# Shaping a nanobody against a bacterial MaoC dehydratase-like protein

The target is a bacterial MaoC dehydratase-like protein.

Target sequence: MSLVGATRDLALVVEADAASVAAFAASLDTPAGRVPTTYPIRWLTRPEIVAVVAELGADRPGALPVHELQTIEMTSPLPIGQPLDLKVSAARTDAIHVTVEAEIRDGGTLVGRMHAVLRLMP

Starting nanobody, numbered sequentially along the chain: DVQLVESGGGLVQAGGSLRLSCAASGFTFSYYLMYWGRQAPGKGREWVSGIDSEDGSTAYASSVKGRFTISRDNAKNTLYLQMNNLKPEDTALYYCARSGFGLGGGVIRPFEHWGQGTQVTVSS

The two are predicted to dock like this:
Amino acid sequence: MSLVGATRDLALVVEADAASVAAFAASLDTPAGRVPTTYPIRWLTRPEIVAVVAELGADRPGALPVHELQTIEMTSPLPIGQPLDLKVSAARTDAIHVTVEAEIRDGGTLVGRMHAVLRLMP
Amino acid sequence: DVQLVESGGGLVQAGGSLRLSCAASGFTFSYYLMYWGRQAPGKGREWVSGIDSEDGSTAYASSVKGRFTISRDNAKNTLYLQMNNLKPEDTALYYCARSGFGLGGGVIRPFEHWGQGTQVTVSS
Repeated sequence: MSLVGATRDLALVVEADAASVAAFAASLDTPAGRVPTTYPIRWLTRPEIVAVVAELGADRPGALPVHELQTIEMTSPLPIGQPLDLKVSAARTDAIHVTVEAEIRDGGTLVGRMHAVLRLMP
Repeated sequence: DVQLVESGGGLVQAGGSLRLSCAASGFTFSYYLMYWGRQAPGKGREWVSGIDSEDGSTAYASSVKGRFTISRDNAKNTLYLQMNNLKPEDTALYYCARSGFGLGGGVIRPFEHWGQGTQVTVSS
């Protein structure tokens, strides 16, 4: 059965841990004490999200997802050490693509949005 | 240099168990999400399981859920896969992989490196 048009939604609690942010900043040669604006993209590889993407590609056995495109737009600075809500919507958009949309919220207030396009590679 | 070395594969009868290990070096293991994948003869690669670096959250492909358990020991830089109630369709070369979204993020490669793999063969 084709999965084109299928969708999955999930919600996660995430947190920008101070130590993980510092290590991420160091890998990008970013000054200490700053949160890189791309830090939240790492949350798109959370196992819960990877499992959903795998389900959306299950009609193509042996195809692994590869990120082709990612965007992130932040509306406010990312809080450090604060539990945040990540609302995720994934969709199988055509024969070889899955999209992942995510909203980052702090107590209901939008902090940012992420979008990824993944290709199912044989 | 990032290195991943799998071990623990073998020949086992259906219904049996194996425990795979993946020894990691050349990076800060505790900061990265880790995966297991597999490739059956004549087929493409399949994601099997993943484990998060921070809270230990896990997820599994539906074909293995309830039978396989992923775990990690950050002190030993080692990833594990406990495989129970093995079936002939689990026969594959098993690889561990490091996520490209770890603490060294940036340009995205969803899986950066697969080890050489360890063969699991399940006889009926």

All structures and binding effects described here come from computation, not from measurement.

## The CDR2 and CDR3 loops

The first trial puts tyrosine in place of Asp52 in the binder's CDR2 and isoleucine in place of Pro110 in CDR3. Neither original residue has assignable contacts, because the starting design cannot be placed reliably on the target. When these mutations are introduced, predicted binding improves. Tyr52 packs against target Arg46 and Pro47, and Ile110 against target Val50 and His67. Added nonpolar contact may help, although the two contributions cannot be separated. This variant becomes the current lead.

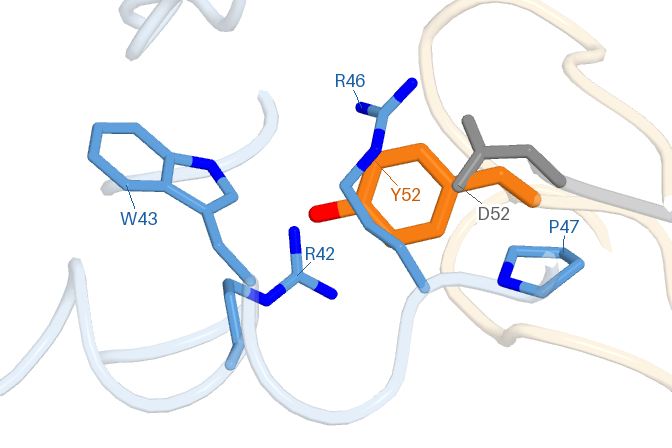
Tyrosine (orange) in place of binder Asp52 (gray), with target Arg42, Trp43, Arg46 and Pro47 (blue). Throughout, dashed lines are the polar contacts of just the one model drawn; the text goes by what most predictions agree on, which may be fewer bonds.

Next comes valine in place of Ala59, a CDR2 residue that rests on target Pro47. The variant is predicted to lose much of its affinity and is dropped. It has no dependable binding mode, perhaps because a branched side chain does not fit where alanine's methyl group meets the proline ring.

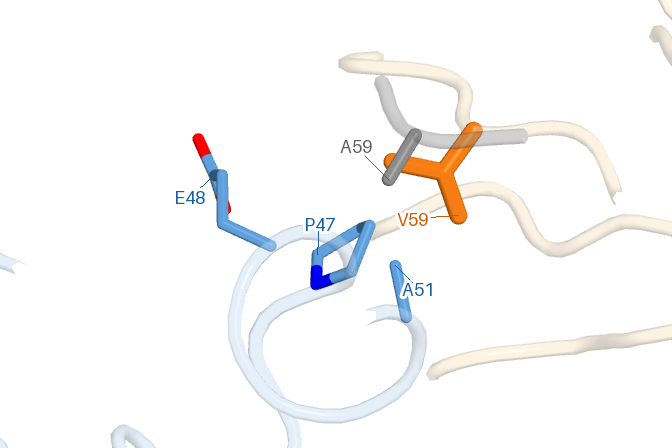
Valine in place of binder Ala59, with target Pro47, Glu48 and Ala51.

The third trial combines glycine in place of Asp55 with asparagine in place of Ile110. Asp55 forms a salt bridge from CDR2 to target Arg46, while Ile110 contacts target Val50 and His67. This variant is expected to bind far less tightly than the current lead. No convincing complex emerges. Removing the charge pair, putting a polar amide at a largely nonpolar contact, or both could be responsible, and neither mutation is kept.

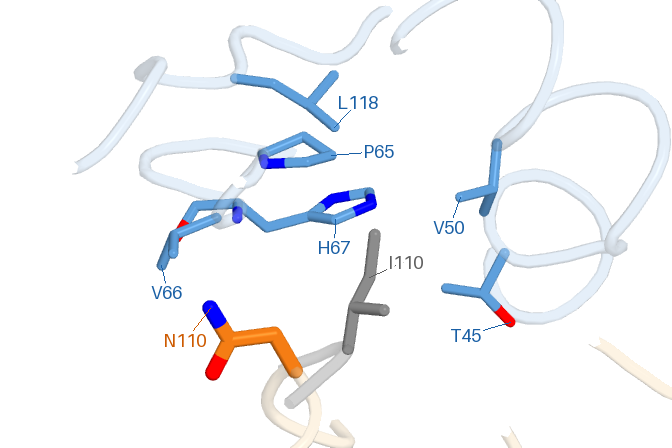
Asparagine in place of binder Ile110, overlaid on the earlier pose, with target Val50, Pro65, His67 and Leu118.

Within CDR3, glutamine in place of Gly105 is paired with leucine in place of Phe111. Gly105 has no consistent partner, whereas Phe111 lies against target Leu64. With these mutations in the current lead, modelled binding is greatly weakened, and both are discarded. The binder's placement becomes uncertain. Leucine may cover target Leu64 less well than the aromatic ring, or the loop may need glycine's flexibility.

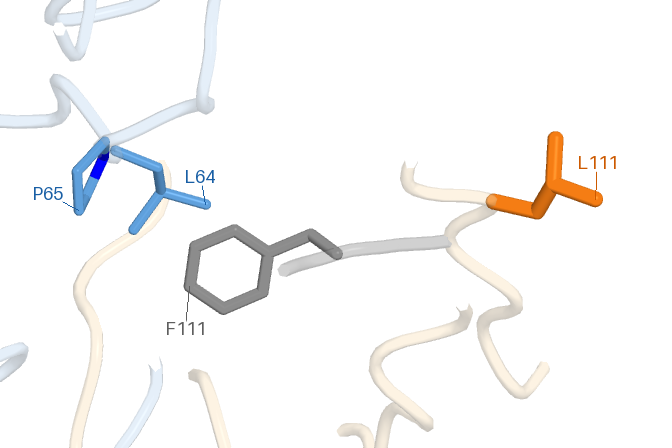
Leucine in place of binder Phe111, overlaid on the earlier pose, with target Leu64 and Pro65.

## Around target Thr45, Arg46 and Pro47

Arginine in place of Tyr52 removes the binder ring that lies against target Arg46 and Pro47. The variant suffers a large loss of predicted affinity, so tyrosine stays. There is no trustworthy structure to inspect, but a long, positive side chain would plausibly be repelled by target Arg46.

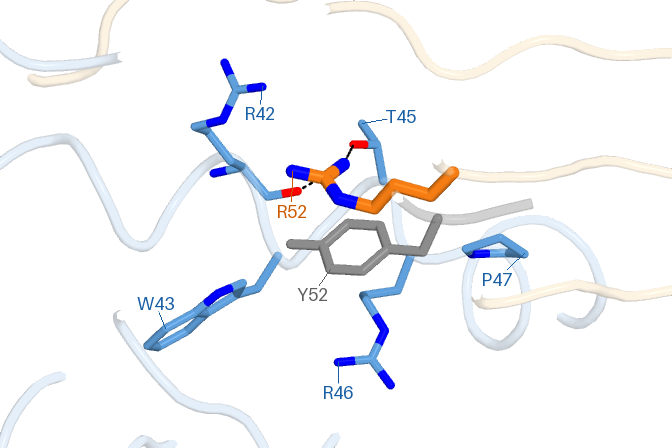
Arginine in place of binder Tyr52, with target Arg42, Thr45, Arg46 and Pro47.

The sixth trial uses phenylalanine in place of Tyr52 and leucine in place of Ala59. Both original residues touch target Pro47, and the tyrosine also meets target Arg46. This variant is computed to bind far less tightly than the current lead and is set aside. It finds no well-defined position on the target. The earlier valine result makes crowding at binder position 59 a reasonable suspect, though loss of the tyrosine hydroxyl may also matter.

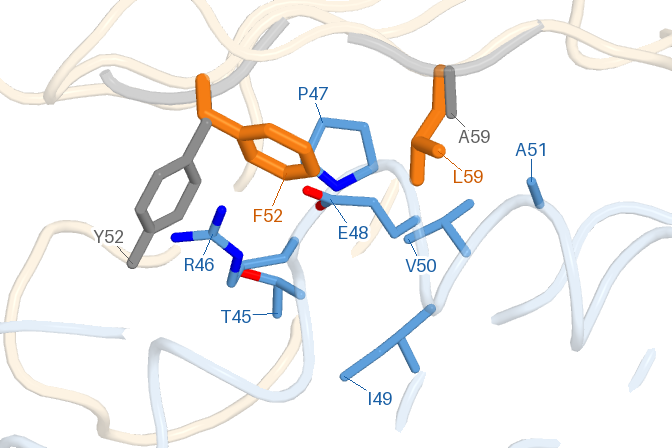
Phenylalanine in place of binder Tyr52 and leucine in place of Ala59, overlaid on the earlier pose, with target Arg46, Pro47, Glu48 and Ala51.

Serine in place of Tyr52 is then combined with aspartate in place of Glu54, also in CDR2. Tyr52 covers target Arg46 and Pro47. Glu54 packs against and hydrogen-bonds to target Ser20 and forms a salt bridge with target Arg42, but lies near the like charge of target Asp17. When the pair is introduced, predicted binding improves, giving a new current lead. Ser52 still touches target Pro47, and Asp54 pairs with target Arg46, while binder Phe101 loses contact with target Ser27. Relief of charge repulsion and reduced bulk beside target Arg46 are both plausible causes.

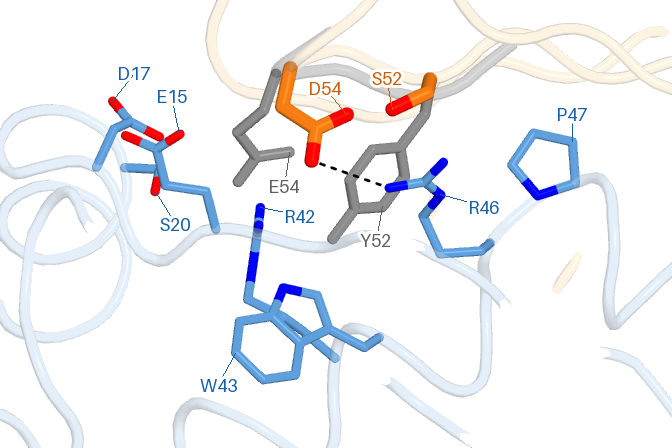
Serine in place of binder Tyr52 and aspartate in place of Glu54, with target Asp17, Ser20, Arg42, Arg46 and Pro47.

Aspartate in place of Ser99 alters a CDR3 residue that only grazes target Thr45. The variant roughly keeps its predicted affinity and is not adopted. Asp99 gains a hydrogen bond to that threonine, but the cost of stripping water from a carboxylate may cancel the benefit.

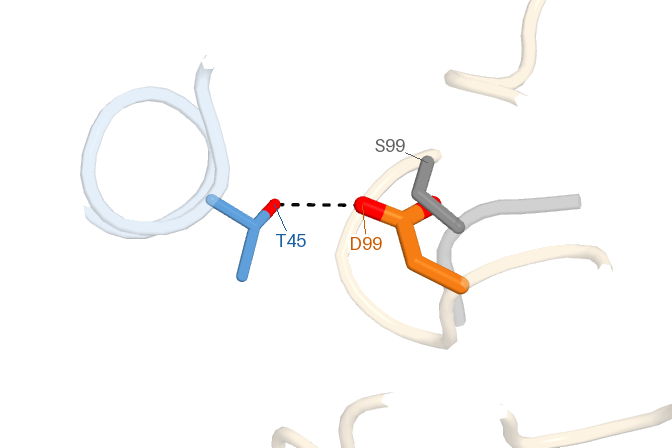
Aspartate in place of binder Ser99, with target Thr45.

The ninth trial places two mutations in CDR2: methionine in place of Ile51 and tyrosine in place of Ser52. Ile51 brushes target Pro47, and Ser52 packs against it. This variant is expected to bind less tightly than the current lead and is rejected. Met51 remains marginal, and Tyr52 contacts target Arg46 and Pro47. Binder Asp54 switches its salt bridge from target Arg46 to Arg42, approaching target Asp17, and binder Ile110 leaves target Val50. The ring may displace Asp54 toward a less favorable site, although methionine's role is untested on its own.

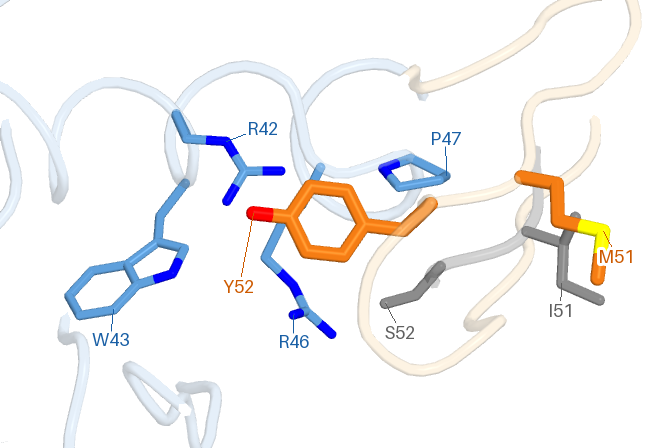
Tyrosine in place of binder Ser52 and methionine in place of Ile51, with target Arg42, Trp43, Arg46 and Pro47.

Aspartate in place of Ser52 and proline in place of Ile110 restore two starting residues, at positions that touch target Pro47 and Val50, respectively. When they enter the current lead, computed binding weakens sharply, and neither is retained. The complex can no longer be modelled with confidence. Proline could remove nonpolar contact and constrain CDR3, but this trial cannot distinguish its effect from aspartate's.

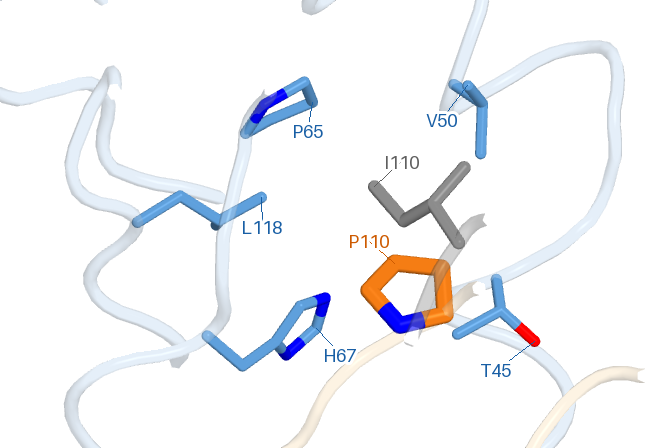
Proline in place of binder Ile110, with target Val50, Pro65, His67 and Leu118.

Aspartate in place of Ser52 is now tested alone, at the binder's contact with target Pro47. The variant loses a great deal of predicted affinity, so serine remains. Asp52 preserves that contact and forms a salt bridge with target Arg46, while binder Asp54 loses its own bridge to the same arginine. With binder Asp54 and Asp55 nearby, another carboxylate probably concentrates too much negative charge around one partner. A new salt bridge need not be a net gain.

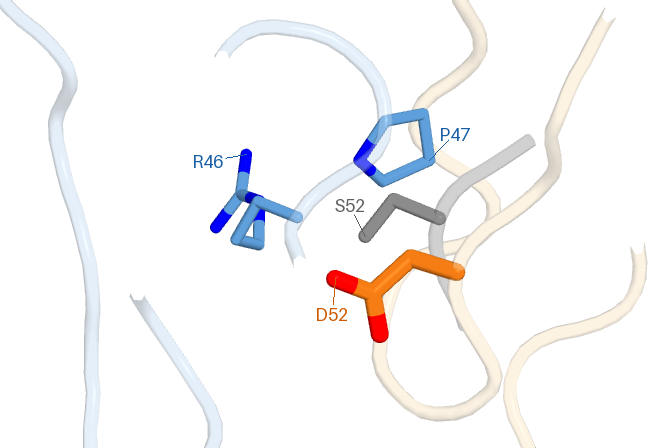
Aspartate in place of binder Ser52, with target Arg46 and Pro47.

## Nonpolar side chains of CDR3 and CDR1

The twelfth trial has isoleucine in place of Leu103 and serine in place of Phe111, both in CDR3. Leu103 makes no persistent target contact at this stage, and Phe111 rests on target Leu64. This variant is predicted to bind far less tightly than the current lead and is dropped. Its orientation on the target is unresolved. Both trials that replace Phe111 fare badly, suggesting that the ring matters, but each includes another mutation.

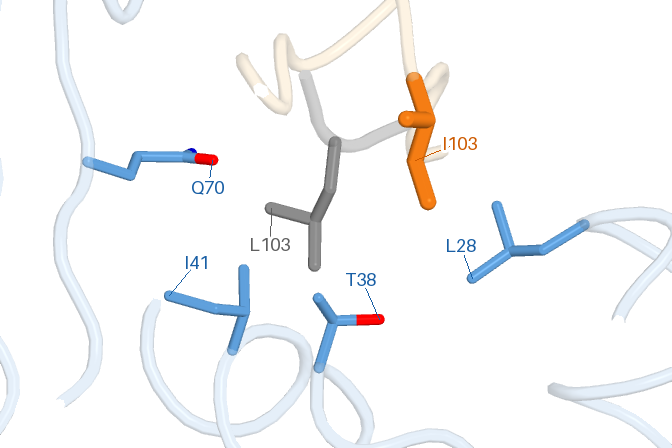
Isoleucine in place of binder Leu103, with target Leu28, Thr38, Ile41 and Gln70.

Glutamine in place of Tyr31 in CDR1 comes with methionine in place of Ile110. Tyr31 packs against target Ala19 and Ala23 and has a backbone hydrogen bond with target Arg42, while Ile110 touches target Val50. With both introduced, modelled binding is essentially unchanged, and the current lead stands. Gln31 only skims target Ala23 and Arg42, Met110 reaches target Val50 and His67, and binder Phe101 loses target Phe24. Either both mutations are tolerated or their effects offset each other.

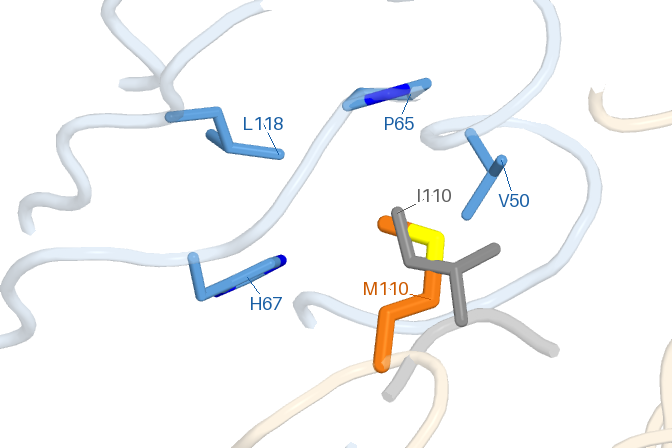
Methionine in place of binder Ile110, with target Val50, Pro65, His67 and Leu118.

## Where the loops meet target Arg42 to Pro47

Lysine in place of Leu33 in CDR1 accompanies tyrosine in place of Ile51. Leu33 packs against target Thr45 and Arg46, and Ile51 lightly touches target Pro47. The variant loses predicted affinity and is not carried forward. Lys33 preserves the packing and hydrogen-bonds to the backbone of target Arg42, but sits near that residue's positive charge, while Tyr51 remains peripheral. Binder Asp54 trades target Arg46 for Arg42, and binder Arg109 gains contact with target Val66. Repulsion at the lysine may outweigh its hydrogen bond, though tyrosine could also contribute.

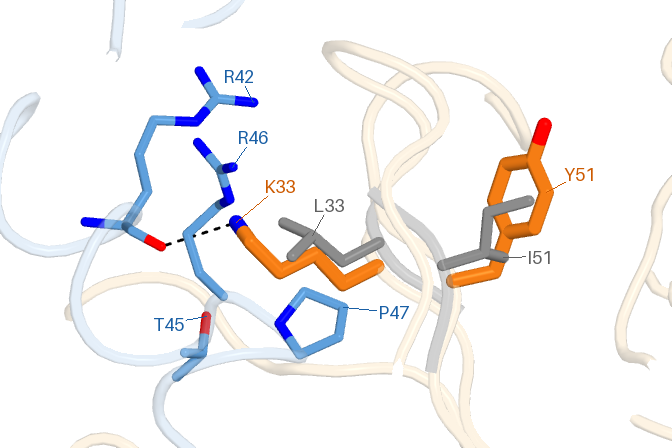
Lysine in place of binder Leu33 and tyrosine in place of Ile51, with target Arg42, Thr45, Arg46 and Pro47.

The fifteenth trial puts glutamine in place of Leu33, again beside target Thr45 and Arg46. This variant is predicted to bind far more tightly than the current lead and replaces it. Gln33 retains the packing and adds a hydrogen bond to target Thr45. Binder Tyr35 now packs against target Val50, binder Ser99 settles against target Thr45, and binder Asp54 bridges to target Arg42 as well as Arg46. Hydrogen bonds are lost between the backbones of binder Arg45 and target Gly62, and between binder Ser57 and target Glu48. A neutral amide probably suits this site because it supplies a polar partner without adding positive charge near the arginines.

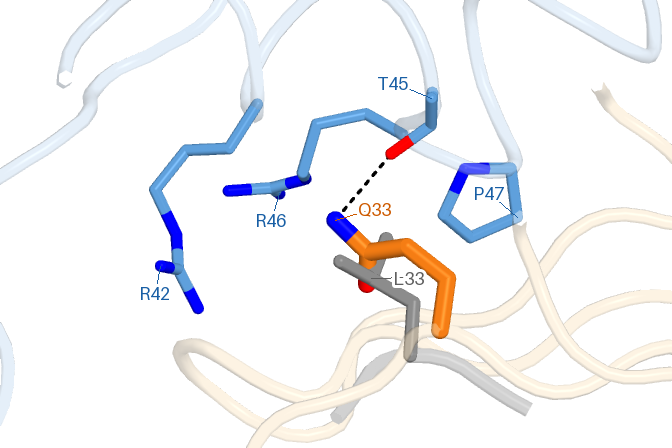
Glutamine in place of binder Leu33, with target Arg42, Thr45, Arg46 and Pro47.

Aspartate in place of Ser52 is next joined by methionine in place of Ser99. In the current lead, Ser52 hydrogen-bonds to target Arg46 and packs against it and Pro47, while Ser99 contacts target Thr45. When these mutations are introduced, computed binding is much weaker, and both are rejected. Asp52 keeps its packing and forms a salt bridge with target Arg46, and Met99 still meets target Thr45, but the binder shifts. Its Gln33 and Asp54 lose target Arg46, and its Phe101 loses target Ile41, while its Leu103 and Arg109 pick up target Leu28 and Val66, respectively. Competition among carboxylates again seems likely, with methionine's share unknown.

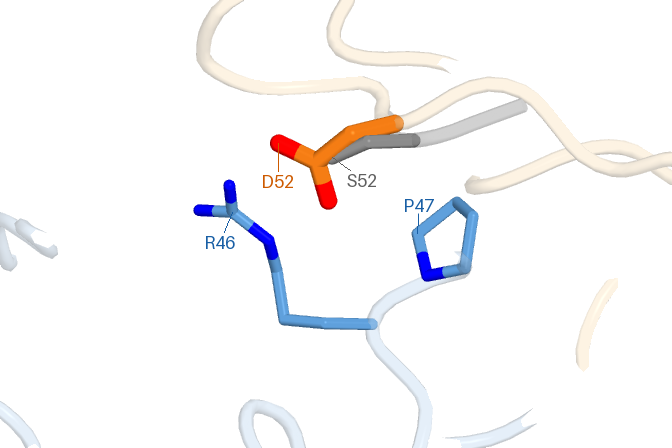
Aspartate in place of binder Ser52, with target Arg46 and Pro47.

Serine in place of Gln33 shortens the CDR1 side chain that hydrogen-bonds to target Thr45 and packs against it and Arg46. The variant loses predicted affinity, so glutamine is kept. Ser33 makes only glancing contact with target Thr45 and Pro47. In CDR3, Phe101 loses target Ile41, Leu103 exchanges target Ala23 for Leu28, and Gly104 loses its backbone hydrogen bond to target Ser27. Polarity alone appears insufficient without glutamine's reach.

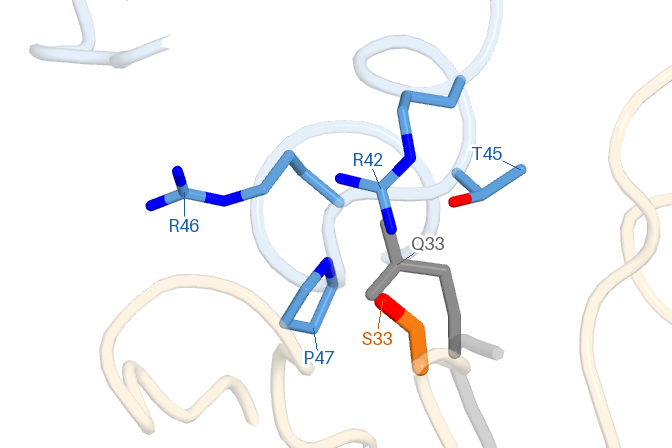
Serine in place of binder Gln33, with target Arg42, Thr45, Arg46 and Pro47.

## The interface as a whole

The best design comes from the fifteenth trial. It is predicted to bind far better than the start, with a confidently modelled interface. It carries glutamine in place of Leu33, serine in place of Asp52, aspartate in place of Glu54 and isoleucine in place of Pro110.

Final sequence: DVQLVESGGGLVQAGGSLRLSCAASGFTFSYYQMYWGRQAPGKGREWVSGISSDDGSTAYASSVKGRFTISRDNAKNTLYLQMNNLKPEDTALYYCARSGFGLGGGVIRIFEHWGQGTQVTVSS

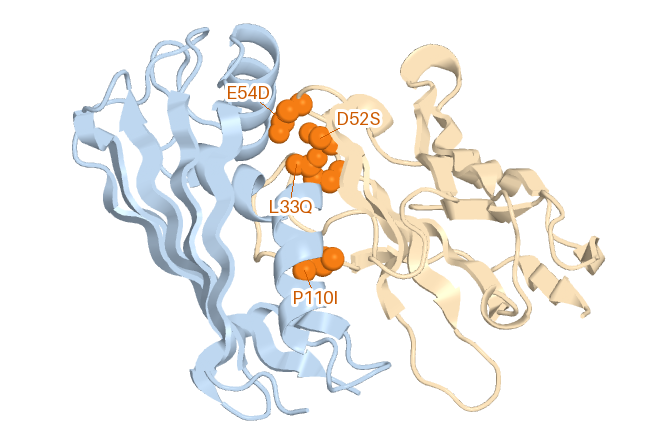
The final complex, with the target pale blue, the binder pale orange and the side chains that differ from the start as orange spheres.

The predictions favor a binder that surrounds target Arg42, Thr45 and Arg46 with well-placed polar groups. The clearest preferences are a neutral side chain with glutamine's reach at binder position 33, serine over aspartate at 52, and a small alanine at 59 against target Pro47. Aspartates at binder positions 54 and 55 supply the complementary charge.

Nonpolar contacts complete the modelled interface. Binder Phe101 lies against target Phe24 and Ile41, binder Ile108 against target Ile41 and Leu44, and framework Trp47 against target Val50, Ala51 and Ala54, although no trial mutates these binder residues. Paired mutations suggest keeping a hydrophobic side chain at binder position 110, where isoleucine meets target Val50, Pro65 and Leu118, and an aromatic ring at 111 against target Leu64.

The predictions disfavor either charge at binder position 52, extra bulk at 59 and a short side chain at 33. Less certainly, they also argue against positive charge at 33 and against asparagine or proline at 110.